Minibinder design against a DUF59 domain-containing protein

A glutamate, set between a proline and an isoleucine in a loop, puts a negative charge amid a largely nonpolar site. It belongs to our target, a DUF59 domain-containing protein from Actinomadura sp. KC216. The binder has 78 residues and meets the site with two helices and a short tail. All structures and binding effects described here are computed, not measured.

Target sequence: MTRESVLETLRDCYDPEIPVNVVDLGLVHDVRVTAGRVRVLMTLTSRFCPMAEHMANEVRERLVALDGVAGAEVELVWDPPWTPARMTDAGRRELGMK

Starting binder: SRARERRKEALRELMRRHNERLEAKGDKVLRKELRAEAAREGGTAADVEAKLADFRRKWRADFARHAPMREEIVQQVN

Here is the predicted structure of the unmutated complex.
């Protein structure tokens, strides 16, 4: 189980407002993989999203389903606030920007 | 240009459809959870529907609140 496989899993997860995966939207702050345990630090485009906890739980469940994962934690943080400038080139291209 | 304006409108529609799809998914998830809670606590179908209406109201208010952010993105379309 690798950091890359965690990132691929996260690329299947989407923000409610912008139809871009959370990695390319720049919502993932940190991914740590240690001894089969995964920790993801991320945010959402909206601090007050009514489904924030459910989304974090869905991400956690997808991660624990990966081969070799003994446990996963997903922590939502709100500082610094997300801005569109955090979007990757791939995310921008997907939306037809530039 | 007219082509760029059409692409902007297409992106607005894409964002709206995406948000509506996720609202429907959230509604289904929450309905299941709320029905289970009502069964445990003696709640009614009306209680469940009232809570779902509240969810939809909050969801739509949140989407409306971020219209300026979405327009910032739209204005950067080639």
């Amino acid at each position: 189980m690798t950091r890359e496989s965690v990132l691929e899993t996260l690329r299947d997860c989407y923000d409610p407002e912008i139809p871009v995966n959370v990695v390319d939207l720049g919502l993932v702050h940190d991914v740590r993989v240690t001894a089969g345990r995964v920790r993801v630090l991320m945010t959402l485009t909206s601090r007050f999203c009514p489904m924030a906890e459910h989304m974090a739980n869905e991400v956690r469940e997808r991660l624990v389903a990966l081969d070799g994962v003994a446990g996963a934690e997903v922590e939502l943080v709100w500082d610094p606030p997300w801005t569109p400038a955090r979007m990757t080139d791939a995310g921008r291209r997907e939306l037809g920007m530039k | 240009s007219r082509a760029r304006e059409r692409r902007k409108e297409a992106l607005r529609e894409l964002m709206r459809r995406h948000n509506e799809r996720l609202e429907a998914k959230g509604d289904k998830v929450l309905r299941k959870e709320l029905r289970a809670e009502a069964a445990r606590e003696g709640g009614t179908a009306a209680d469940v529907e009232a809570k779902l209406a509240d969810f939809r109201r909050k969801w739509r208010a949140d989407f409306a609140r971020h219209a300026p952010m979405r327009e910032e993105i739209v204005q950067q379309v080639n």

The glutamate is target E17. Residues not labelled as the target's belong to the binder. Each design is made from the best so far, the parent, and its swaps are kept only if it ranks higher.

1. Swapping K to R at position 25 and N to P at position 78 appears to impair predicted binding. R25 keeps the salt bridge to target E58. In the tail, P78 rests against target M97 and K98 but loses the hydrogen bonds to the target backbone at G96 and M97, a plausible cost.

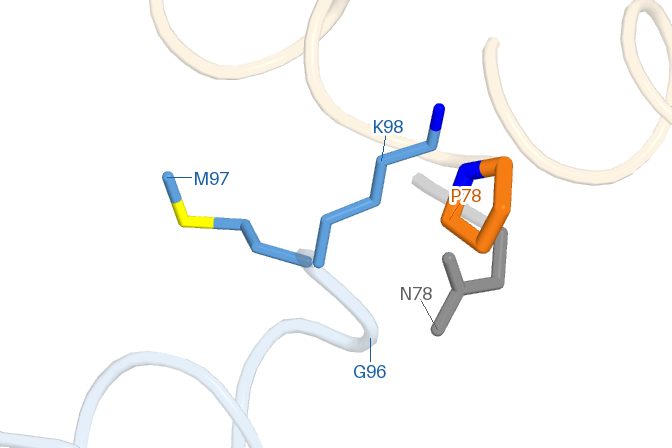
N to P at position 78 beside target G96, M97 and K98, with the old side chain gray, the new orange and the target blue. In every panel, a dashed line is a polar contact in that particular model; the text goes by what most predictions agree on, which may be fewer bonds.

2. With L to E at position 11, L to V at position 22 and W to F at position 59, the binder likely ranks far below the parent. No reliable pose emerges. The original residues cover target L95, P16, P50 and M51, so added charge and smaller side chains may undermine this nonpolar packing.

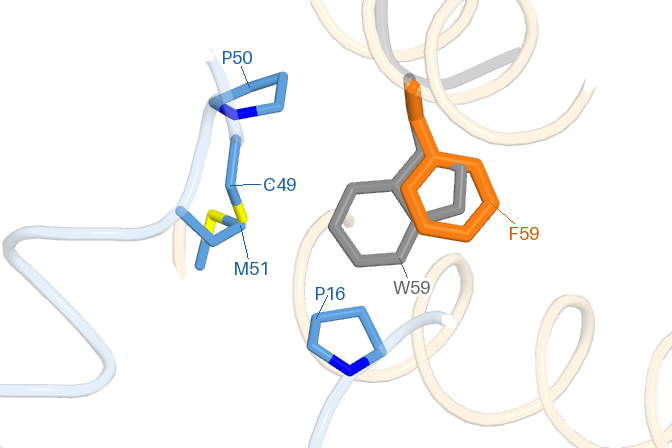
W to F at position 59, overlaid on the parent's pose near target P16, C49, P50 and M51.

3. Swapping N to L at position 19 and F to Y at position 55 leaves a much weaker predicted binder. Leucine touches target E17 but cannot reproduce asparagine's hydrogen bond to the backbone of target P16. Y55 gives up the packing on target P50 and M51. Either loss could matter.

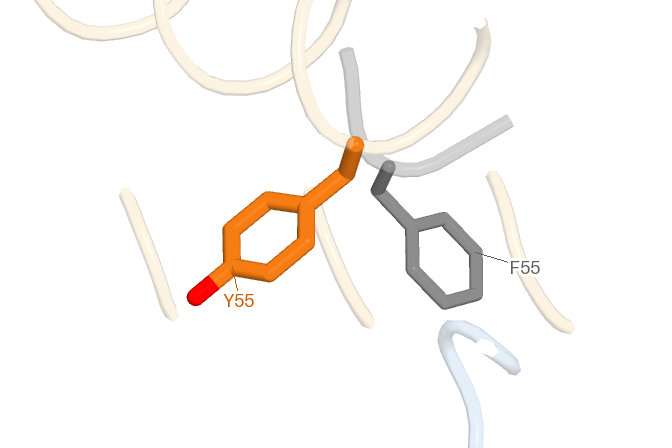
F to Y at position 55, with the parent overlaid on the new pose.

4. Here is what V to I at position 29, L to V at position 30 and D to R at position 62 do: they keep predicted affinity about the same. I29 takes over from L30 against target M51, and R62 replaces a like-charge pairing with a salt bridge to target E17. Losses elsewhere, including N19's hydrogen bond, may offset this.

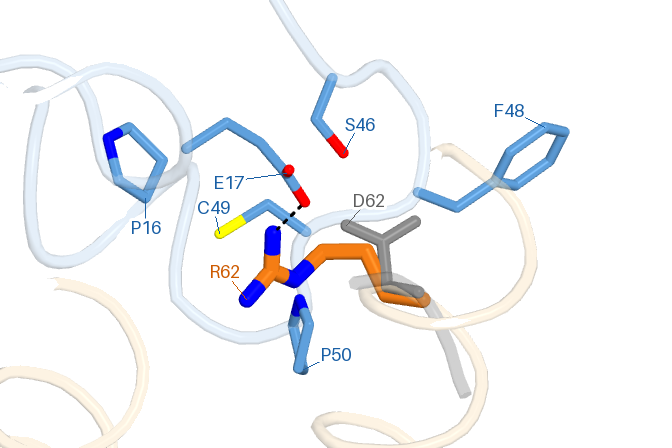
D to R at position 62, near target E17, F48 and C49.

5. The predicted outcome of E to K at position 33 and D to E at position 62 is a loss of engagement. E62 keeps the hydrogen bond to target S46, but K33 drops the one to target H54. L30 and F55 also leave target M51, which may add to the cost.

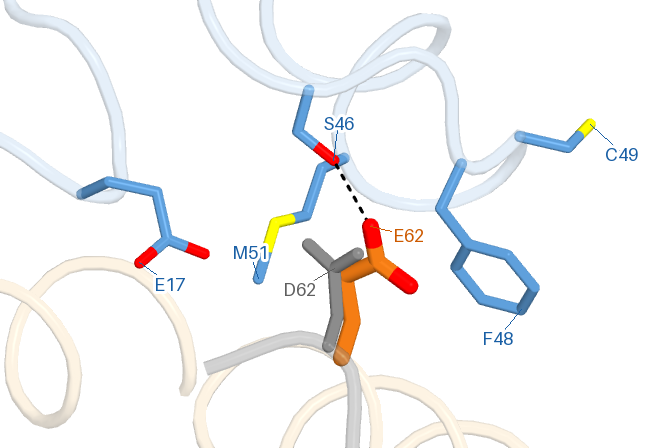
D to E at position 62, near target S46, F48 and M51.

6. Swapping L to T at position 30 and E to D at position 33 appears to impair modelled binding severely. The shorter side chains lose target M51 and H54 respectively, and the binder shifts. This end of the first helix may help position the rest.

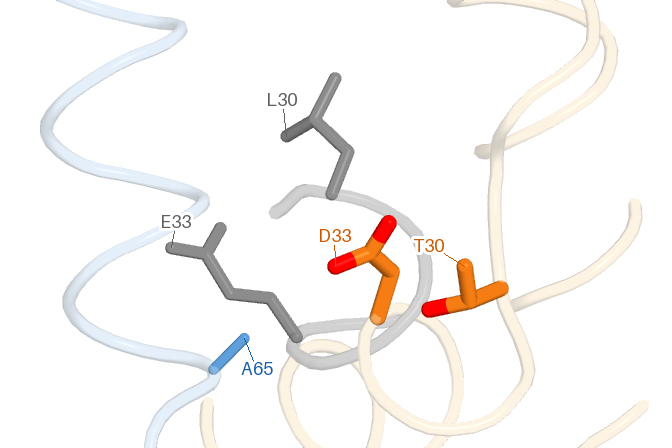
L to T at position 30 and E to D at position 33 near target A65, with the parent overlaid on the new pose.

7. With L to E at position 14 and M to F at position 69, the binder likely ranks far below the parent. E14 still meets target P19, and F69 target I18 and W82, but Q76 loses its hydrogen bond to target R92. A charge against proline, or a rigid ring replacing flexible methionine, may fit poorly.

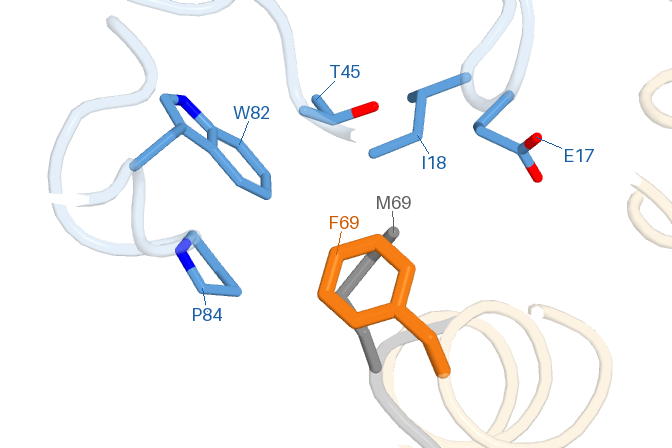
M to F at position 69, near target I18 and W82.

8. Swapping L to M at position 22, V to I at position 29 and D to T at position 62 leaves a stronger predicted binder. M22 stays on target P16, and I29 replaces L30 on target M51. T62 trades a hydrogen bond with target S46 for one to the backbone of target F48, and packs against that residue, as R65 now does. Removing a negative charge beside target E17 may also help, though no swap is isolated. This design becomes the parent.

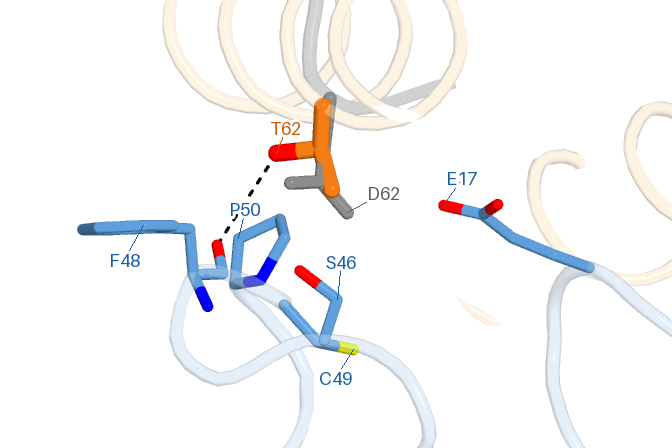
D to T at position 62, near target E17, S46 and F48.

9. Here is what L to F at positions 11 and 14 and E to R at position 33 do: they sharply lower predicted affinity. The rings retain the leucines' partners, target L95 and P19, while R33 loses the hydrogen bond to target H54. Packing by M15, I29 and T62 also goes, suggesting a wider disturbance.

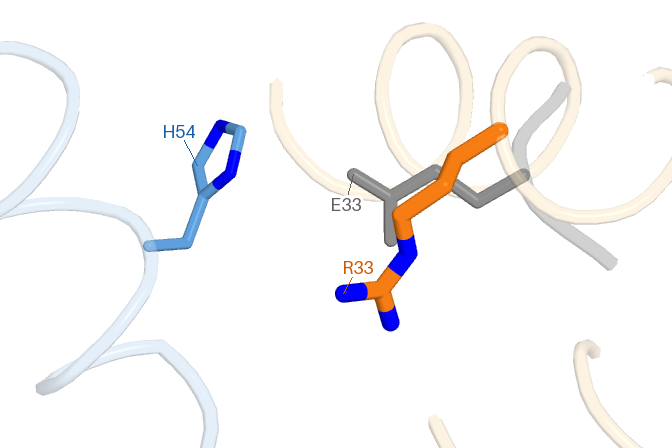
E to R at position 33, near target H54.

10. The predicted outcome of L to Q at position 11, E to R at position 72 and Q to W at position 76 is poorer engagement. Q11 only grazes target L95, while R72 stays on target P84. W76 bonds to the backbone of target P84, perhaps too little to repay the lost hydrogen bonds to target R92 and K98.

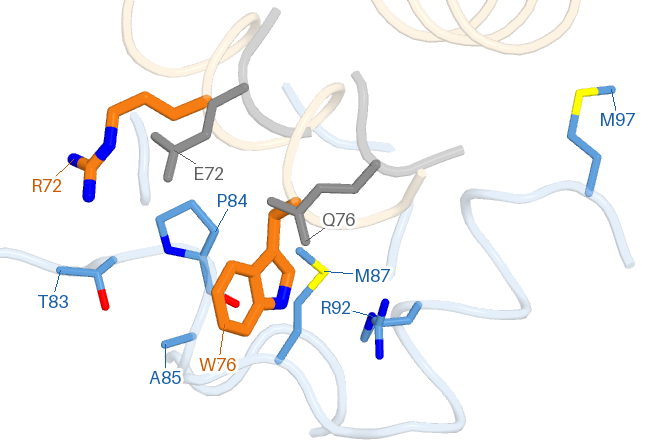
Q to W at position 76 and E to R at position 72, near target P84, A85 and R92.

11. Swapping F to Y at position 63, I to K at position 73 and V to P at position 77 appears to impair predicted binding greatly. The binder cannot be placed with confidence. In the parent, I73 sits among target I18, P84, M87 and M97, where burying a lysine would probably be costly.

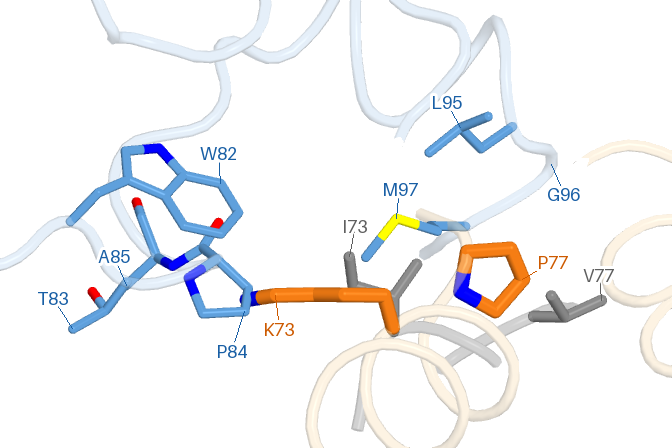
I to K at position 73 and V to P at position 77, overlaid on the parent's pose near target P84, L95 and M97.

12. With E to A at position 33, F to Y at position 63 and E to K at position 72, the binder likely ranks below the parent. Y63 lies against target E17 as phenylalanine does. A33 loses target H54 and K72 loses target P84, making these the likelier causes.

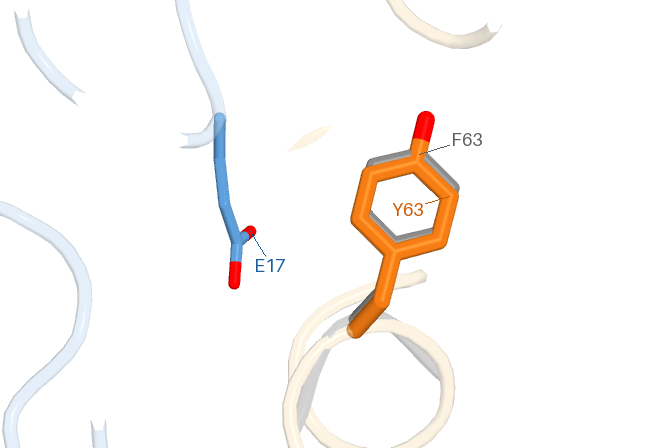
F to Y at position 63, near target E17.

13. Swapping T to I at position 62 and R to M at position 65 leaves a roughly equal predicted binder. Both still pack against target F48, although I62 forms no hydrogen bond to its backbone. That bond may be dispensable when nonpolar contact remains.

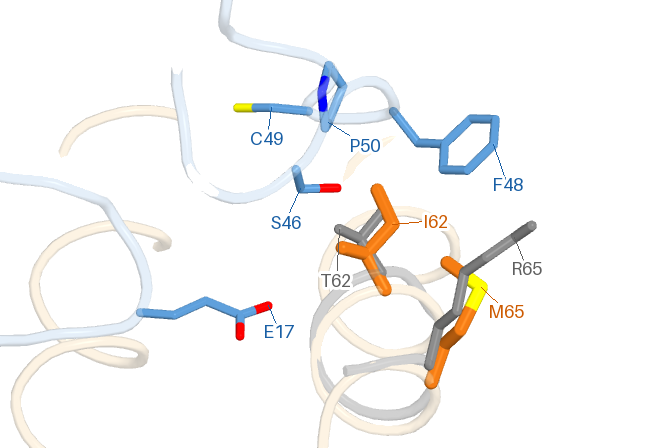
T to I at position 62 and R to M at position 65, near target S46 and F48.

14. Here is what L to F at position 11, F to L at position 55 and F to Q at position 63 do: they greatly lower predicted affinity. F11 keeps contact with target L95, and Q63 with target E17. L55, however, leaves target M51 and scarcely reaches target P50, suggesting that phenylalanine fits this patch better.

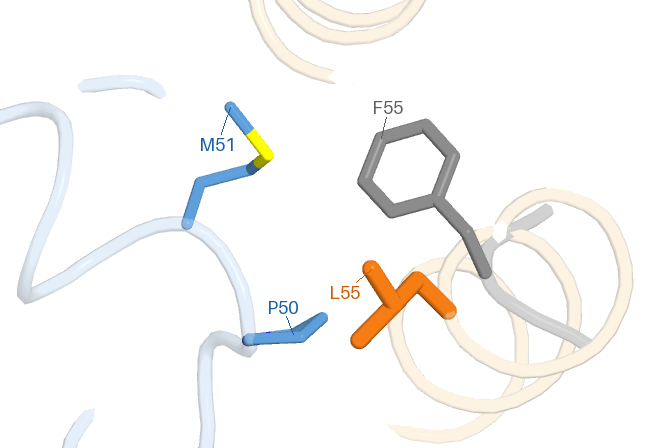
F to L at position 55, near target P50 and M51.

15. The predicted outcome of R to Q at position 70 and I to A at position 73 is a large loss of engagement. Q70 exchanges the salt bridge with target E17 for a hydrogen bond to its backbone. Of isoleucine's partners, A73 reaches only target M97, probably leaving the pocket underfilled.

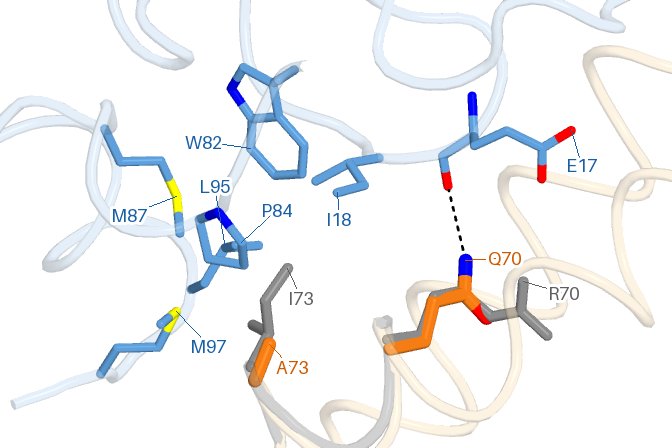
I to A at position 73 and R to Q at position 70, near target E17, I18, M87 and M97.

16. Swapping H to D at position 66, R to P at position 70 and N to P at position 78 appears to impair modelled binding drastically. There is no trustworthy pose to inspect. Proline at 70 cannot keep the salt bridge to target E17 and may disrupt the second helix.

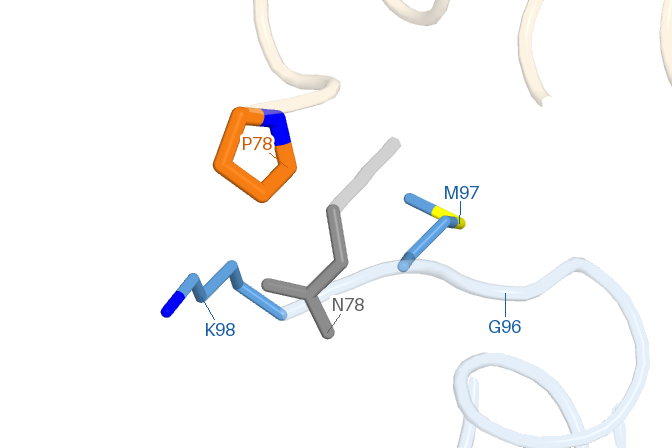
N to P at position 78, overlaid on the parent's pose near target G96, M97 and K98.

17. With K to R at position 25 and H to D at position 66, the binder likely ranks above the parent. R25 keeps the salt bridge to target E58, though close to target R62. D66 hydrogen-bonds to target S46, where histidine bonds to target E17. The new bond may help, but both residues sit near like charges, so the contacts do not fully explain the gain. This design becomes the parent.

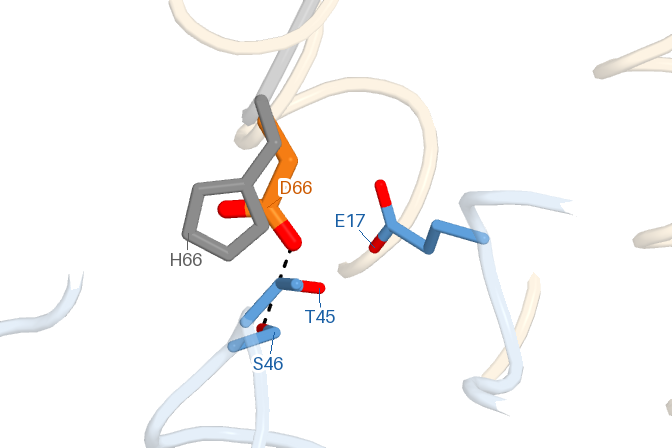
H to D at position 66, near target E17, T45 and S46.

18. Swapping E to A at position 33, I to F at position 73 and Q to T at position 76 leaves a far weaker predicted binder. A33 loses its hydrogen bond to target H54, and T76 the backbone pairing with target K98. F73 additionally reaches target W82 and L95, but may crowd the pocket.

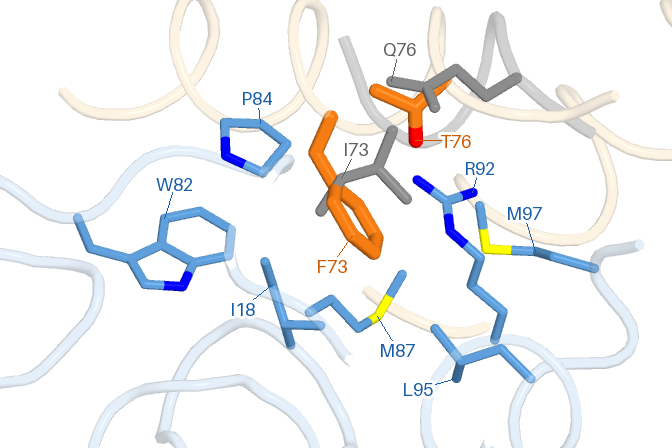
I to F at position 73 and Q to T at position 76, near target W82, P84, R92 and L95.

19. Here is what D to Y at position 66 and E to R at position 72 do: they lower predicted affinity. Y66 reaches target F48 and the backbone of target R47 but forfeits the hydrogen bond to target S46. R72 only brushes target P84. F63 also leaves target E17, perhaps displaced by the tyrosine's bulk.

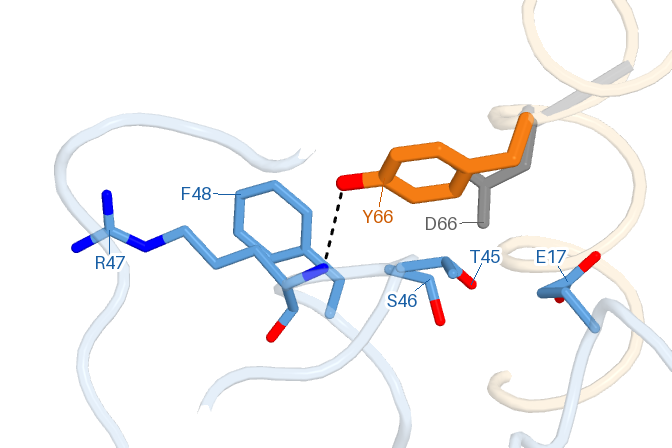
D to Y at position 66, near target S46, R47 and F48.

Design 17 is the best overall. It carries M22, R25, I29, T62 and D66, ranks far above the start, and has a confidently predicted interface.

Final binder: SRARERRKEALRELMRRHNERMEARGDKILRKELRAEAAREGGTAADVEAKLADFRRKWRATFARDAPMREEIVQQVN

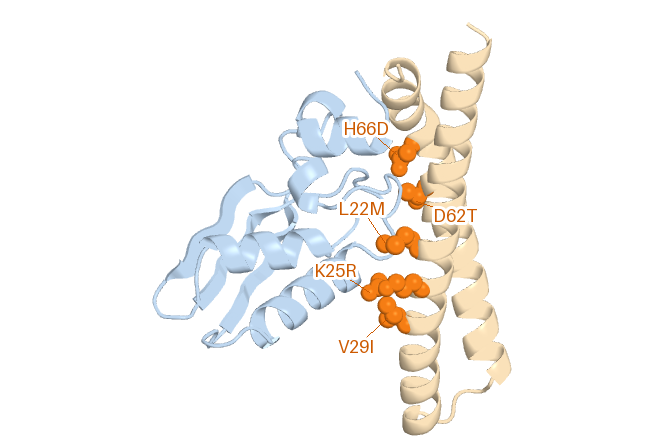
The final complex, with the target pale blue, the binder pale orange and the changed side chains as orange spheres.

What does this target want? Every swap comes with others, so the preferences are inferences. The predictions favor closely fitted nonpolar side chains: isoleucine at 73 among target I18, P84, M87 and M97, and F55 and W59 over target P50 and M51. L11, L14, M22, I29 and M69 extend that surface. At 62, they favor an uncharged, branched residue, threonine or isoleucine, against target F48.

Among polar contacts, the predictions favor R70 paired with target E17, D66 with target S46, E33 with target H54, and a positive residue at 25 with target E58. N19, Q76 and N78 supply hydrogen bonds to the target backbone. The predictions argue against proline in the second helix or tail, charge at 11, 14 or 73, resizing 55 or 73, and replacing E33.